# Varying a minibinder against a bacterial DUF4258 protein

The target was a bacterial DUF4258 domain-containing protein, and the sequence used may be one domain of it. Its site combined a helical stretch rich in histidine and arginine, a partly hydrophobic strand surface and nearby loops.

Target sequence: MSGGEAQGERRLRITEAHLHPHLRTRMHQRGLTLEEIERVMNEGWEAPDAKPGTWGRVLVFPYGREWEGQYFEEKEVRVYYKLTPEGIVLLTAIARYGKGFLRREE

Starting minibinder, 87 residues: MDEVFRELLRLAAEFFELYRELGPAATPRNQILKHVLPYQVEELDEMRRRAKTPRARREFEADARELIAFVKIWIELAKEDLRRANQ

The predicted pose of the binder on its target:
């Protein structure tokens, strides 16, 4: 078992303690929830665009409703994080609304 | 280039210089912020480039001003850390 956070645990629990304070602000502005971020971390695939020294995960959600007055079929959530001796620190999360987002099984 | 984004870039550069000066004295908080800031700047730059309507521009400016406020705090904390390291 290489990389990944499946080692020894079936599911990560994501709480506000994992969030950098500025990420909390972005969550509010972008319509993101802790439940969505937790799903990305547990069920997503690797984000290839993570900056050096960090990692990322991506998940695409069905949406089928309006965001800011416009209808979207899907919501893509990307979460970037850093591993520290004290645990995982979530650096930022990005929500994009649209359709036809690529999915990875890797 | 938007004046607010130019201000953000100046502050980011100031933080990165403080981080460099801290060297091994950088705290875990400094290290996390050093990794957070490049993502936040990139996200705002993308937002700036895509903001074509007055609403989108107001959203960009609000987000940028918020990050600026955070980075100013981070700079002050890093300056204090540097002062402690030099004692």
């Amino acid at each position: 078992m290489s990389g990944g956070e499946a080692q020894g645990e079936r599911r990560l629990r994501i709480t506000e303690a994992h969030l950098h304070p500025h990420l909390r602000t972005r969550m509010h502005q972008r319509g993101l929830t802790l439940e969505e971020i937790e799903r990305v971390m547990n069920e997503g695939w690797e984000a290839p665009d993570a900056k050096p020294g960090t990692w990322g995960r991506v998940l695409v959600f069905p949406y089928g409703r309006e965001w800011e007055g416009q209808y979207f079929e899907e919501k893509e959530v990307r979460v970037y994080y850093k591993l520290t001796p004290e645990g995982i620190v979530l650096l930022t999360a990005i929500a994009r609304y649209g359709k036809g987002f690529l999915r990875r099984e890797e | 280039m938007d004046e607010v984004f130019r201000e953000l870039l100046r502050l980011a550069a100031e933080f990165f210089e403080l981080y460099r000066e801290l060297g091994p004295a950088a705290t875990p908080r400094n290290q996390i912020l050093k990794h957070v800031l490049p993502y936040q700047v990139e996200e705002l730059d993308e937002m700036r480039r895509r903001a074509k309507t007055p609403r989108a521009r107001r959203e960009f400016e609000a987000d940028a001003r918020e990050l600026i406020a955070f980075v100013k705090i981070w700079i002050e904390l890093a300056k204090e850390d540097l002062r402690r390291a030099n004692q």

Binder helix 2 lay across the target's strands and its Lys51 loop, while helix 3 faced target His22, Arg26 and Arg30. All structures and outcomes here were computed rather than measured, and real binding may differ. Each candidate was made from the working design, the best one up to that point, and compared with it.

## Helix 2 and its surroundings

Val36His replaced a helix 2 valine that rested against target His20 and Leu91. Predicted binding was reduced. The model could not place the binder reliably, suggesting that a larger, polar ring fitted poorly in this setting.

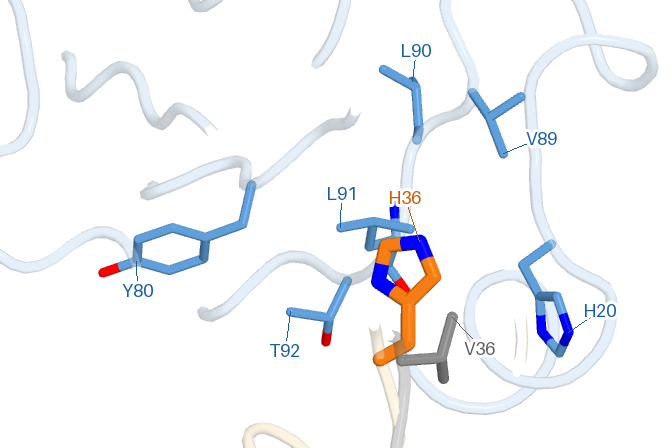
Val36His laid onto the earlier pose near target His20 and Leu91, with the old side chain gray, the new one orange and target residues blue. In every panel, a dashed line is a polar contact in that particular model; the text follows the consensus of the predictions, so the two can differ.

Arg55Ala shortened a helix 3 residue that only grazed target Glu68. Predicted binding was essentially unchanged, and the substitution was not kept. Alanine made no steady contact, consistent with a peripheral position.

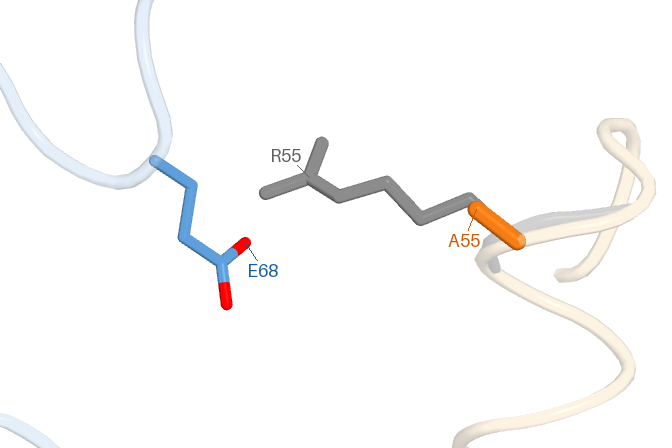
Arg55Ala beside target Glu68.

Glu43Ser removed a helix 2 carboxylate that formed a salt bridge with target Arg26 and a hydrogen bond with Thr92. The candidate was inferior by the score. No dependable pose emerged; serine probably lacked the reach and charge for those interactions.

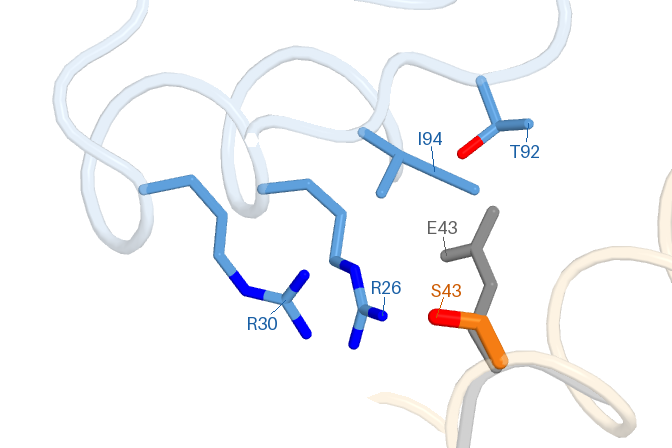
Glu43Ser laid onto the earlier pose, with target Arg26, Arg30, Thr92 and Ile94.

Pro38Glu changed a helix 2 proline lying against target Lys51. Predicted binding improved, and this became the working design. Glu38 still touched the lysine, while binder Gln40 gained a hydrogen bond to target Arg26. Glutamate may have favored a regular helix and complemented the nearby positive charge, although no salt bridge appeared.

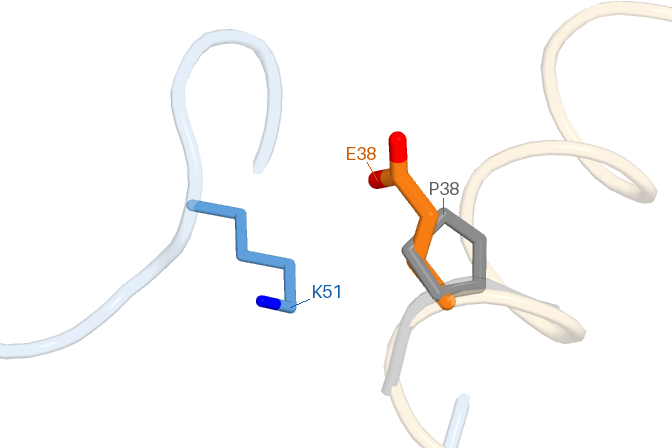
Pro38Glu beside target Lys51.

Leu33Phe+Val36Ala altered two residues that touched target His20, the valine also meeting Leu91. The predicted loss was large, and the binder's placement became uncertain. Alanine may have left a hydrophobic gap while phenylalanine added awkward bulk, but their effects were not separated.

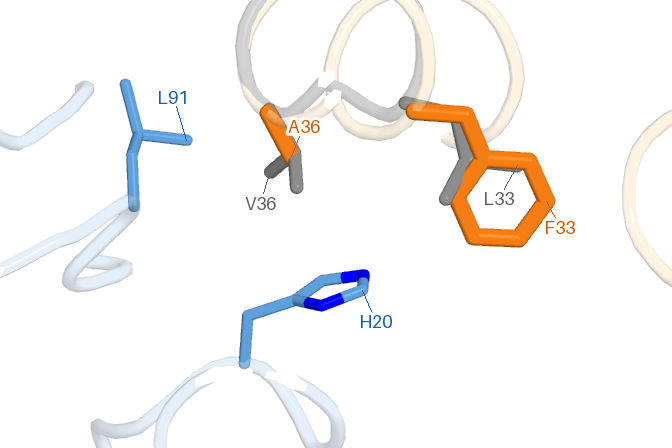
Leu33Phe+Val36Ala laid onto the earlier pose, with target His20 and Leu91.

## The target's strands and His20

Ile32Val+Trp74Asp trimmed a helix 2 isoleucine touching target Lys82 and Val89 and replaced a helix 3 tryptophan touching target His20. Predicted binding improved greatly, and both were carried forward. Val32 retained the Val89 contact, while Asp74 had no steady partner. Elsewhere, binder Pro28 reached target Pro85, and target His22 exchanged its hydrogen bond with binder Gln40 for one with Asp63. Shedding bulk may have let the helices settle better, though neither substitution could be credited alone.

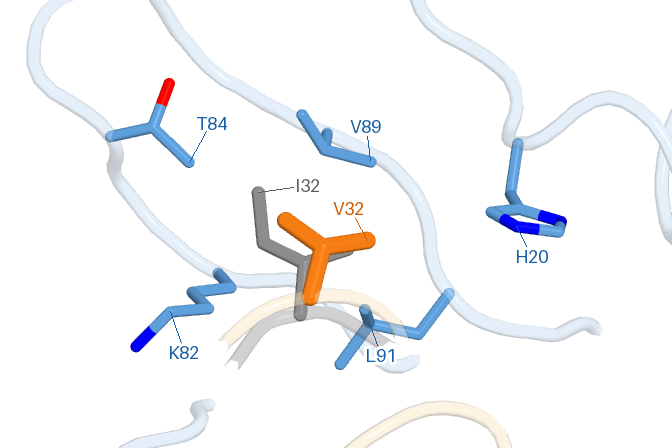
Ile32Val among target His20, Lys82, Thr84, Val89 and Leu91.

His35Tyr+Gln40Ser changed two polar helix 2 residues. His35 had touched target Gly53, Thr54 and Leu91 and hydrogen-bonded to Lys82; Gln40 had bonded to target Arg30, Thr92 and the Leu91 backbone. By the model, the candidate was far less likely to bind. The binder shifted, with Tyr35 against target Lys82, Thr84 and Val89 and Ser40 scarcely reaching target His22. The missing hydrogen bonds plausibly contributed.

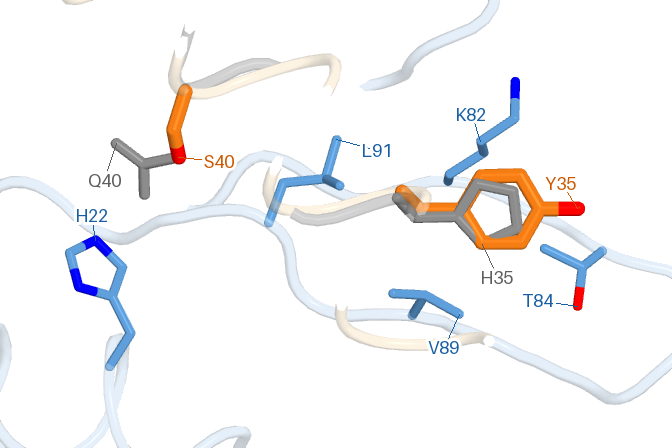
His35Tyr+Gln40Ser near target His22, Lys82 and Val89, with the old binder laid onto the new pose.

Leu33Phe alone enlarged a residue that by now had no steady target contact. It was predicted to bind worse. Phe33 reached target His20, but binder Asp63 lost its bonds to target His22 and Arg30, perhaps a poor exchange.

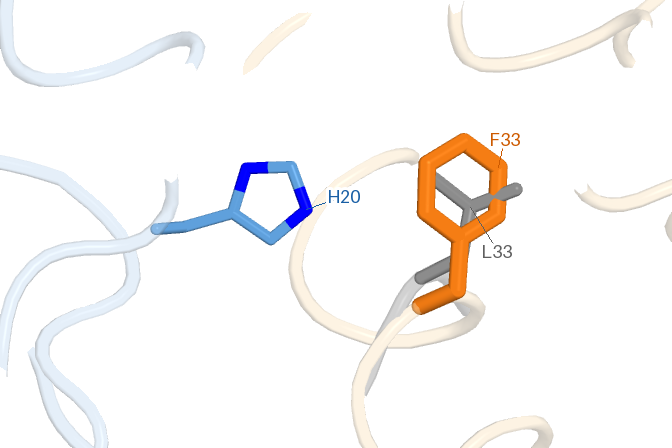
Leu33Phe beside target His20.

Gln31Val replaced a helix 2 glutamine that brushed target Lys82. The result was a predicted loss. Val31 met target Glu86 in a shifted pose that separated binder His35 from target Gly53 and Thr54, and the new contacts apparently did not compensate.

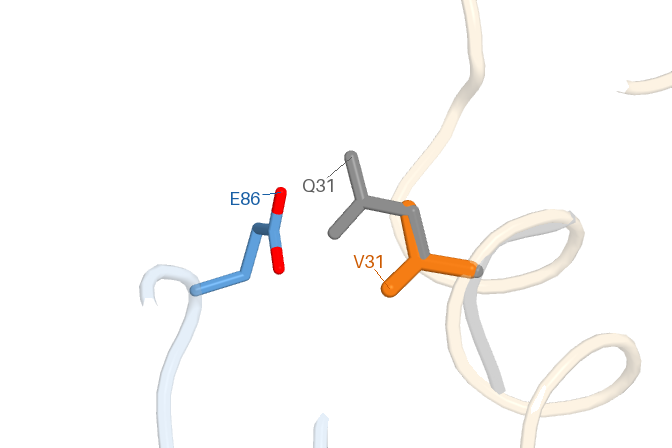
Gln31Val beside target Glu86, with the old binder laid onto the new pose.

His35Tyr+Phe70Tyr changed the histidine bonded to target Lys82 and a helix 3 ring resting on target Pro21 and His22. Predicted binding was sharply reduced. Tyr70 added a hydrogen bond to target Thr25, but the binder moved and Tyr35 made none to Lys82. Both Tyr35 candidates fared badly, which cast suspicion on that larger ring without isolating it.

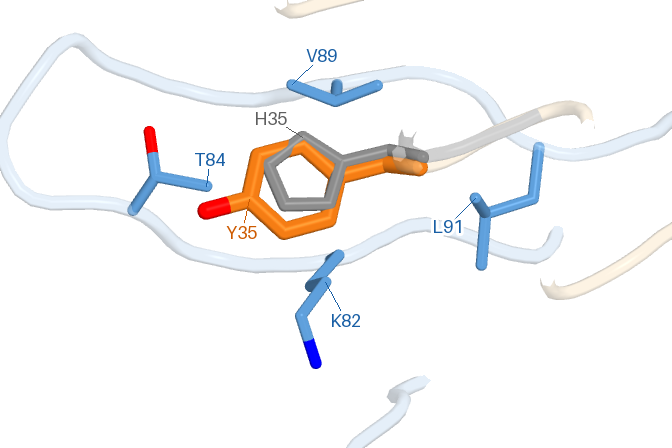
His35Tyr near target Lys82, Thr84 and Val89, with the old binder laid onto the new pose.

## Around target Lys51 and Thr92

Val32Gln+Tyr39Thr replaced the valine on target Val89 and a tyrosine that lay against target Tyr80, Leu91 and Thr92 while hydrogen-bonding to Thr54 and the Lys51 backbone. The candidate was far inferior by the score and had no reliable pose. Threonine probably could not fill the tyrosine's space, though a polar residue at position 32 may also have cost something.

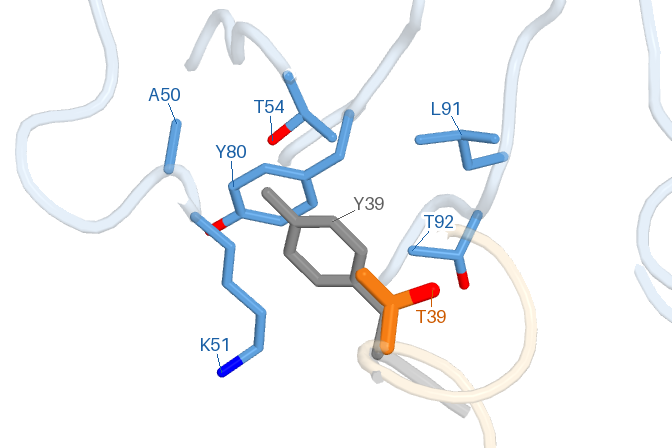
Tyr39Thr laid onto the earlier pose, with target Lys51, Thr54, Tyr80, Leu91 and Thr92.

Glu43Val+Glu66Thr removed two acids. Glu43 had by then paired with target Arg30, and Glu66 on helix 3 had hydrogen-bonded to target His22 and Thr25. Predicted binding was reduced. In the altered pose, Val43 only grazed target Lys51 and Thr66 skimmed the target helix, suggesting that short, neutral side chains served this basic surface poorly.

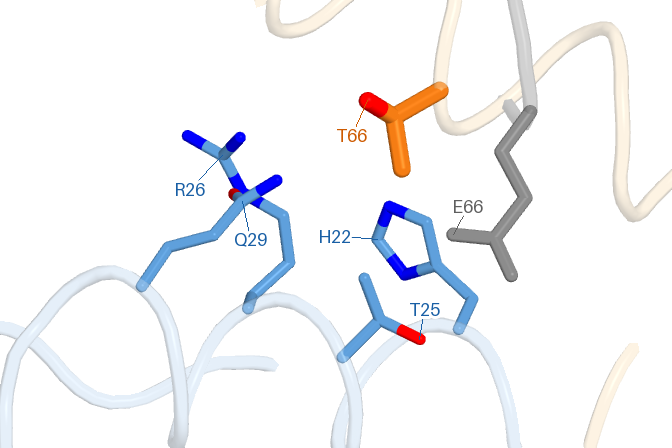
Glu66Thr facing target His22, Thr25, Arg26 and Gln29.

Glu46His changed a helix 2 residue with no steady target partner. The model rated it about the same, so the working design stood. Histidine found no partner either, which probably explained the indifference.

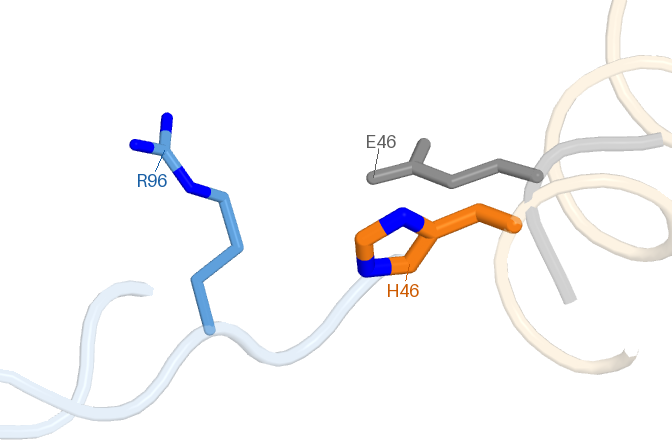
Glu46His with target Arg96.

## Helix 3 and the target's helical face

Ala62Arg+Asp63Glu+Phe70Tyr changed an alanine grazing target Arg26, an aspartate bonded to target His22, Arg26 and Arg30, and the ring on target Pro21 and His22. The candidate was predicted to bind worse. The pose shifted: Glu63 kept both salt bridges but not the His22 bond, Tyr70 bonded to target Thr25, and Arg62 had no steady contact. Added positive charge near the target's arginines was one possible cause.

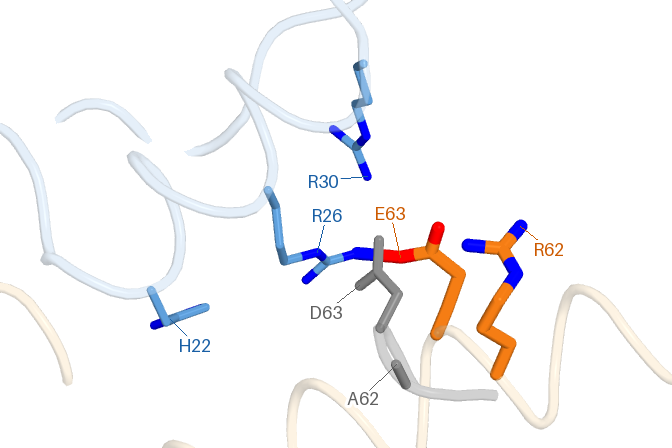
Ala62Arg+Asp63Glu near target His22, Arg26 and Arg30.

His35Asn+Asp63Pro+Leu67Val altered the same aspartate, the histidine at target Lys82 and a leucine against target His22. This brought a predicted loss. Asn35 kept the Lys82 hydrogen bond with less packing, Val67 still touched His22, and Pro63 met target Arg26 without salt bridges. Lost charge or proline's strain on the helix could have contributed.

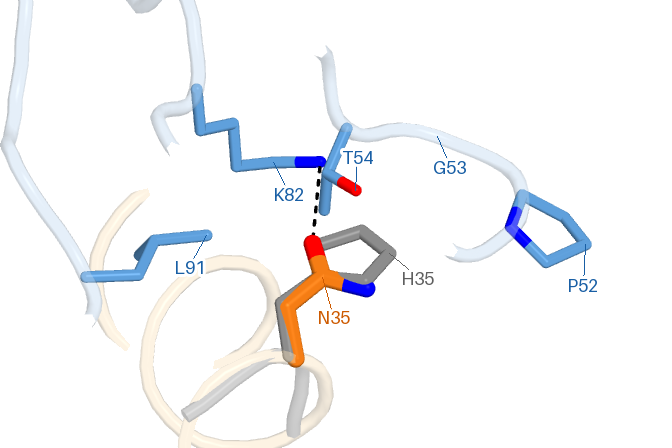
His35Asn among target Gly53, Thr54, Lys82 and Leu91.

Asp63His+Phe70His replaced the acid paired with the target's arginines and the ring covering its Pro21 and His22. Binding became much less likely, by the model. His63 bonded to target Gln29 instead, and His70 hardly reached His22. Charge pairing and hydrophobic cover seemed to have weakened together.

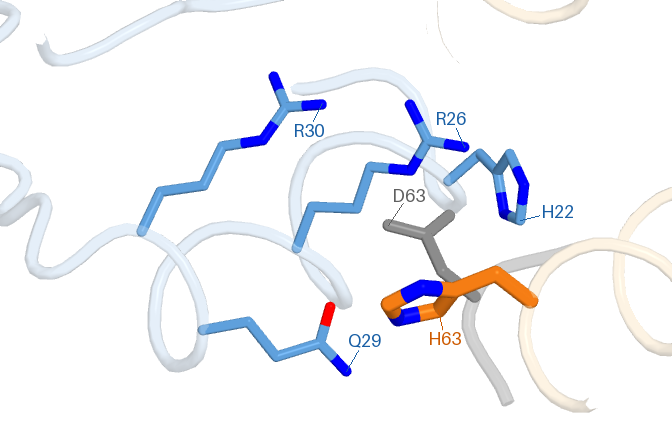
Asp63His with target His22, Arg26, Gln29 and Arg30.

Leu67Asn put a polar side chain in place of the leucine against target His22. The predicted loss was large. Asn67 still touched His22, so that contact did not explain it. Binder His35, Gln40 and Glu43 each lost a target contact, hinting that leucine had helped hold the helices in position.

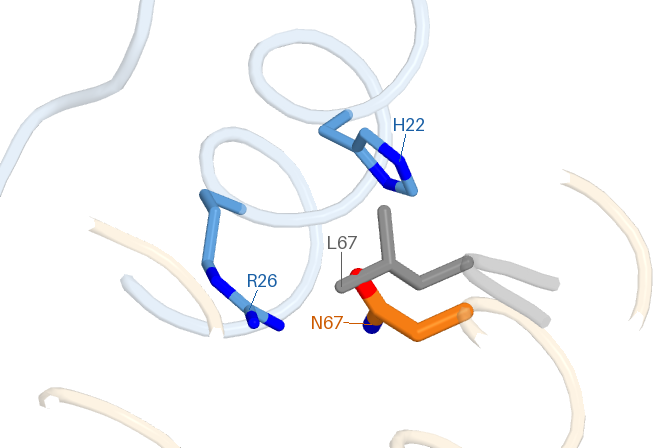
Leu67Asn near target His22 and Arg26.

## Helix 2 opposite target His20 and Glu86

Gln31Val+Leu33Phe+Val36His changed the glutamine brushing target Lys82, the leucine without a steady partner and the valine on target His20 and Leu91. Predicted binding improved, and all three entered the working design. In a shifted pose, Val31 met target Glu86, Phe33 covered target His20, and His36 lay against target His20, His22 and Leu23, hydrogen-bonding to His22. Binder His35 left target Gly53 and Thr54.

Each substitution had been inferior alone, although Val36His was tested that way only in the starting design. Together they appeared to support a different seating of helix 2, one with room and a bonding partner for the histidine.

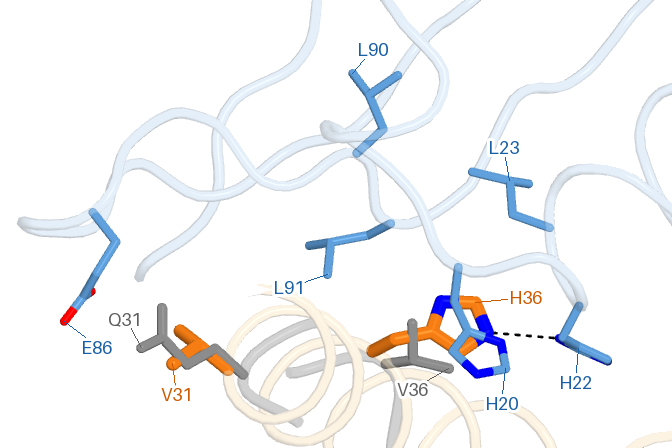
Gln31Val+Val36His near target His20, His22, Leu23 and Glu86, with the old binder laid onto the new pose.

## The whole interface

The best design carried Gln31Val+Ile32Val+Leu33Phe+Val36His+Pro38Glu+Trp74Asp. It was far superior to the start by the score, and its interface was modelled with confidence.

Final sequence: MDEVFRELLRLAAEFFELYRELGPAATPRNVVFKHHLEYQVEELDEMRRRAKTPRARREFEADARELIAFVKIDIELAKEDLRRANQ

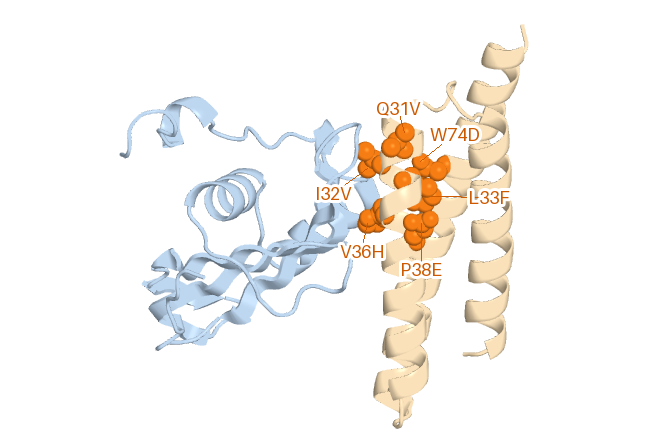
The final complex, with the target pale blue, the binder pale orange and side chains that differ from the start as orange spheres.

On binder helix 2, the predictions favored a compact hydrophobic Val32 against target Val89, His35 bonded to target Lys82, an aromatic Tyr39 over target Leu91 and Thr92, and Gln40 reaching the Leu91 backbone. Glutamate was preferred to proline at position 38. Val31, Phe33 and His36 were favored as a set, spanning target Glu86, His20 and His22.

The predictions also favored acids opposite the target's basic residues: in the final pose, binder Glu43 and Glu46 paired with target Lys51, and binder Asp63 and Glu66 with target Arg26. Hydrophobic Leu67 and Phe70 on helix 3 covered target His22, while binder Asp74 bonded to target His20.

By the model, the changes to avoid were serine at binder position 43, asparagine at 67, and any member of the 31, 33 and 36 set introduced alone. Combined substitutions also argued, less directly, against tyrosine at 35, small residues at 36, 39 or 40, and removing the negative charge at 63 or 66.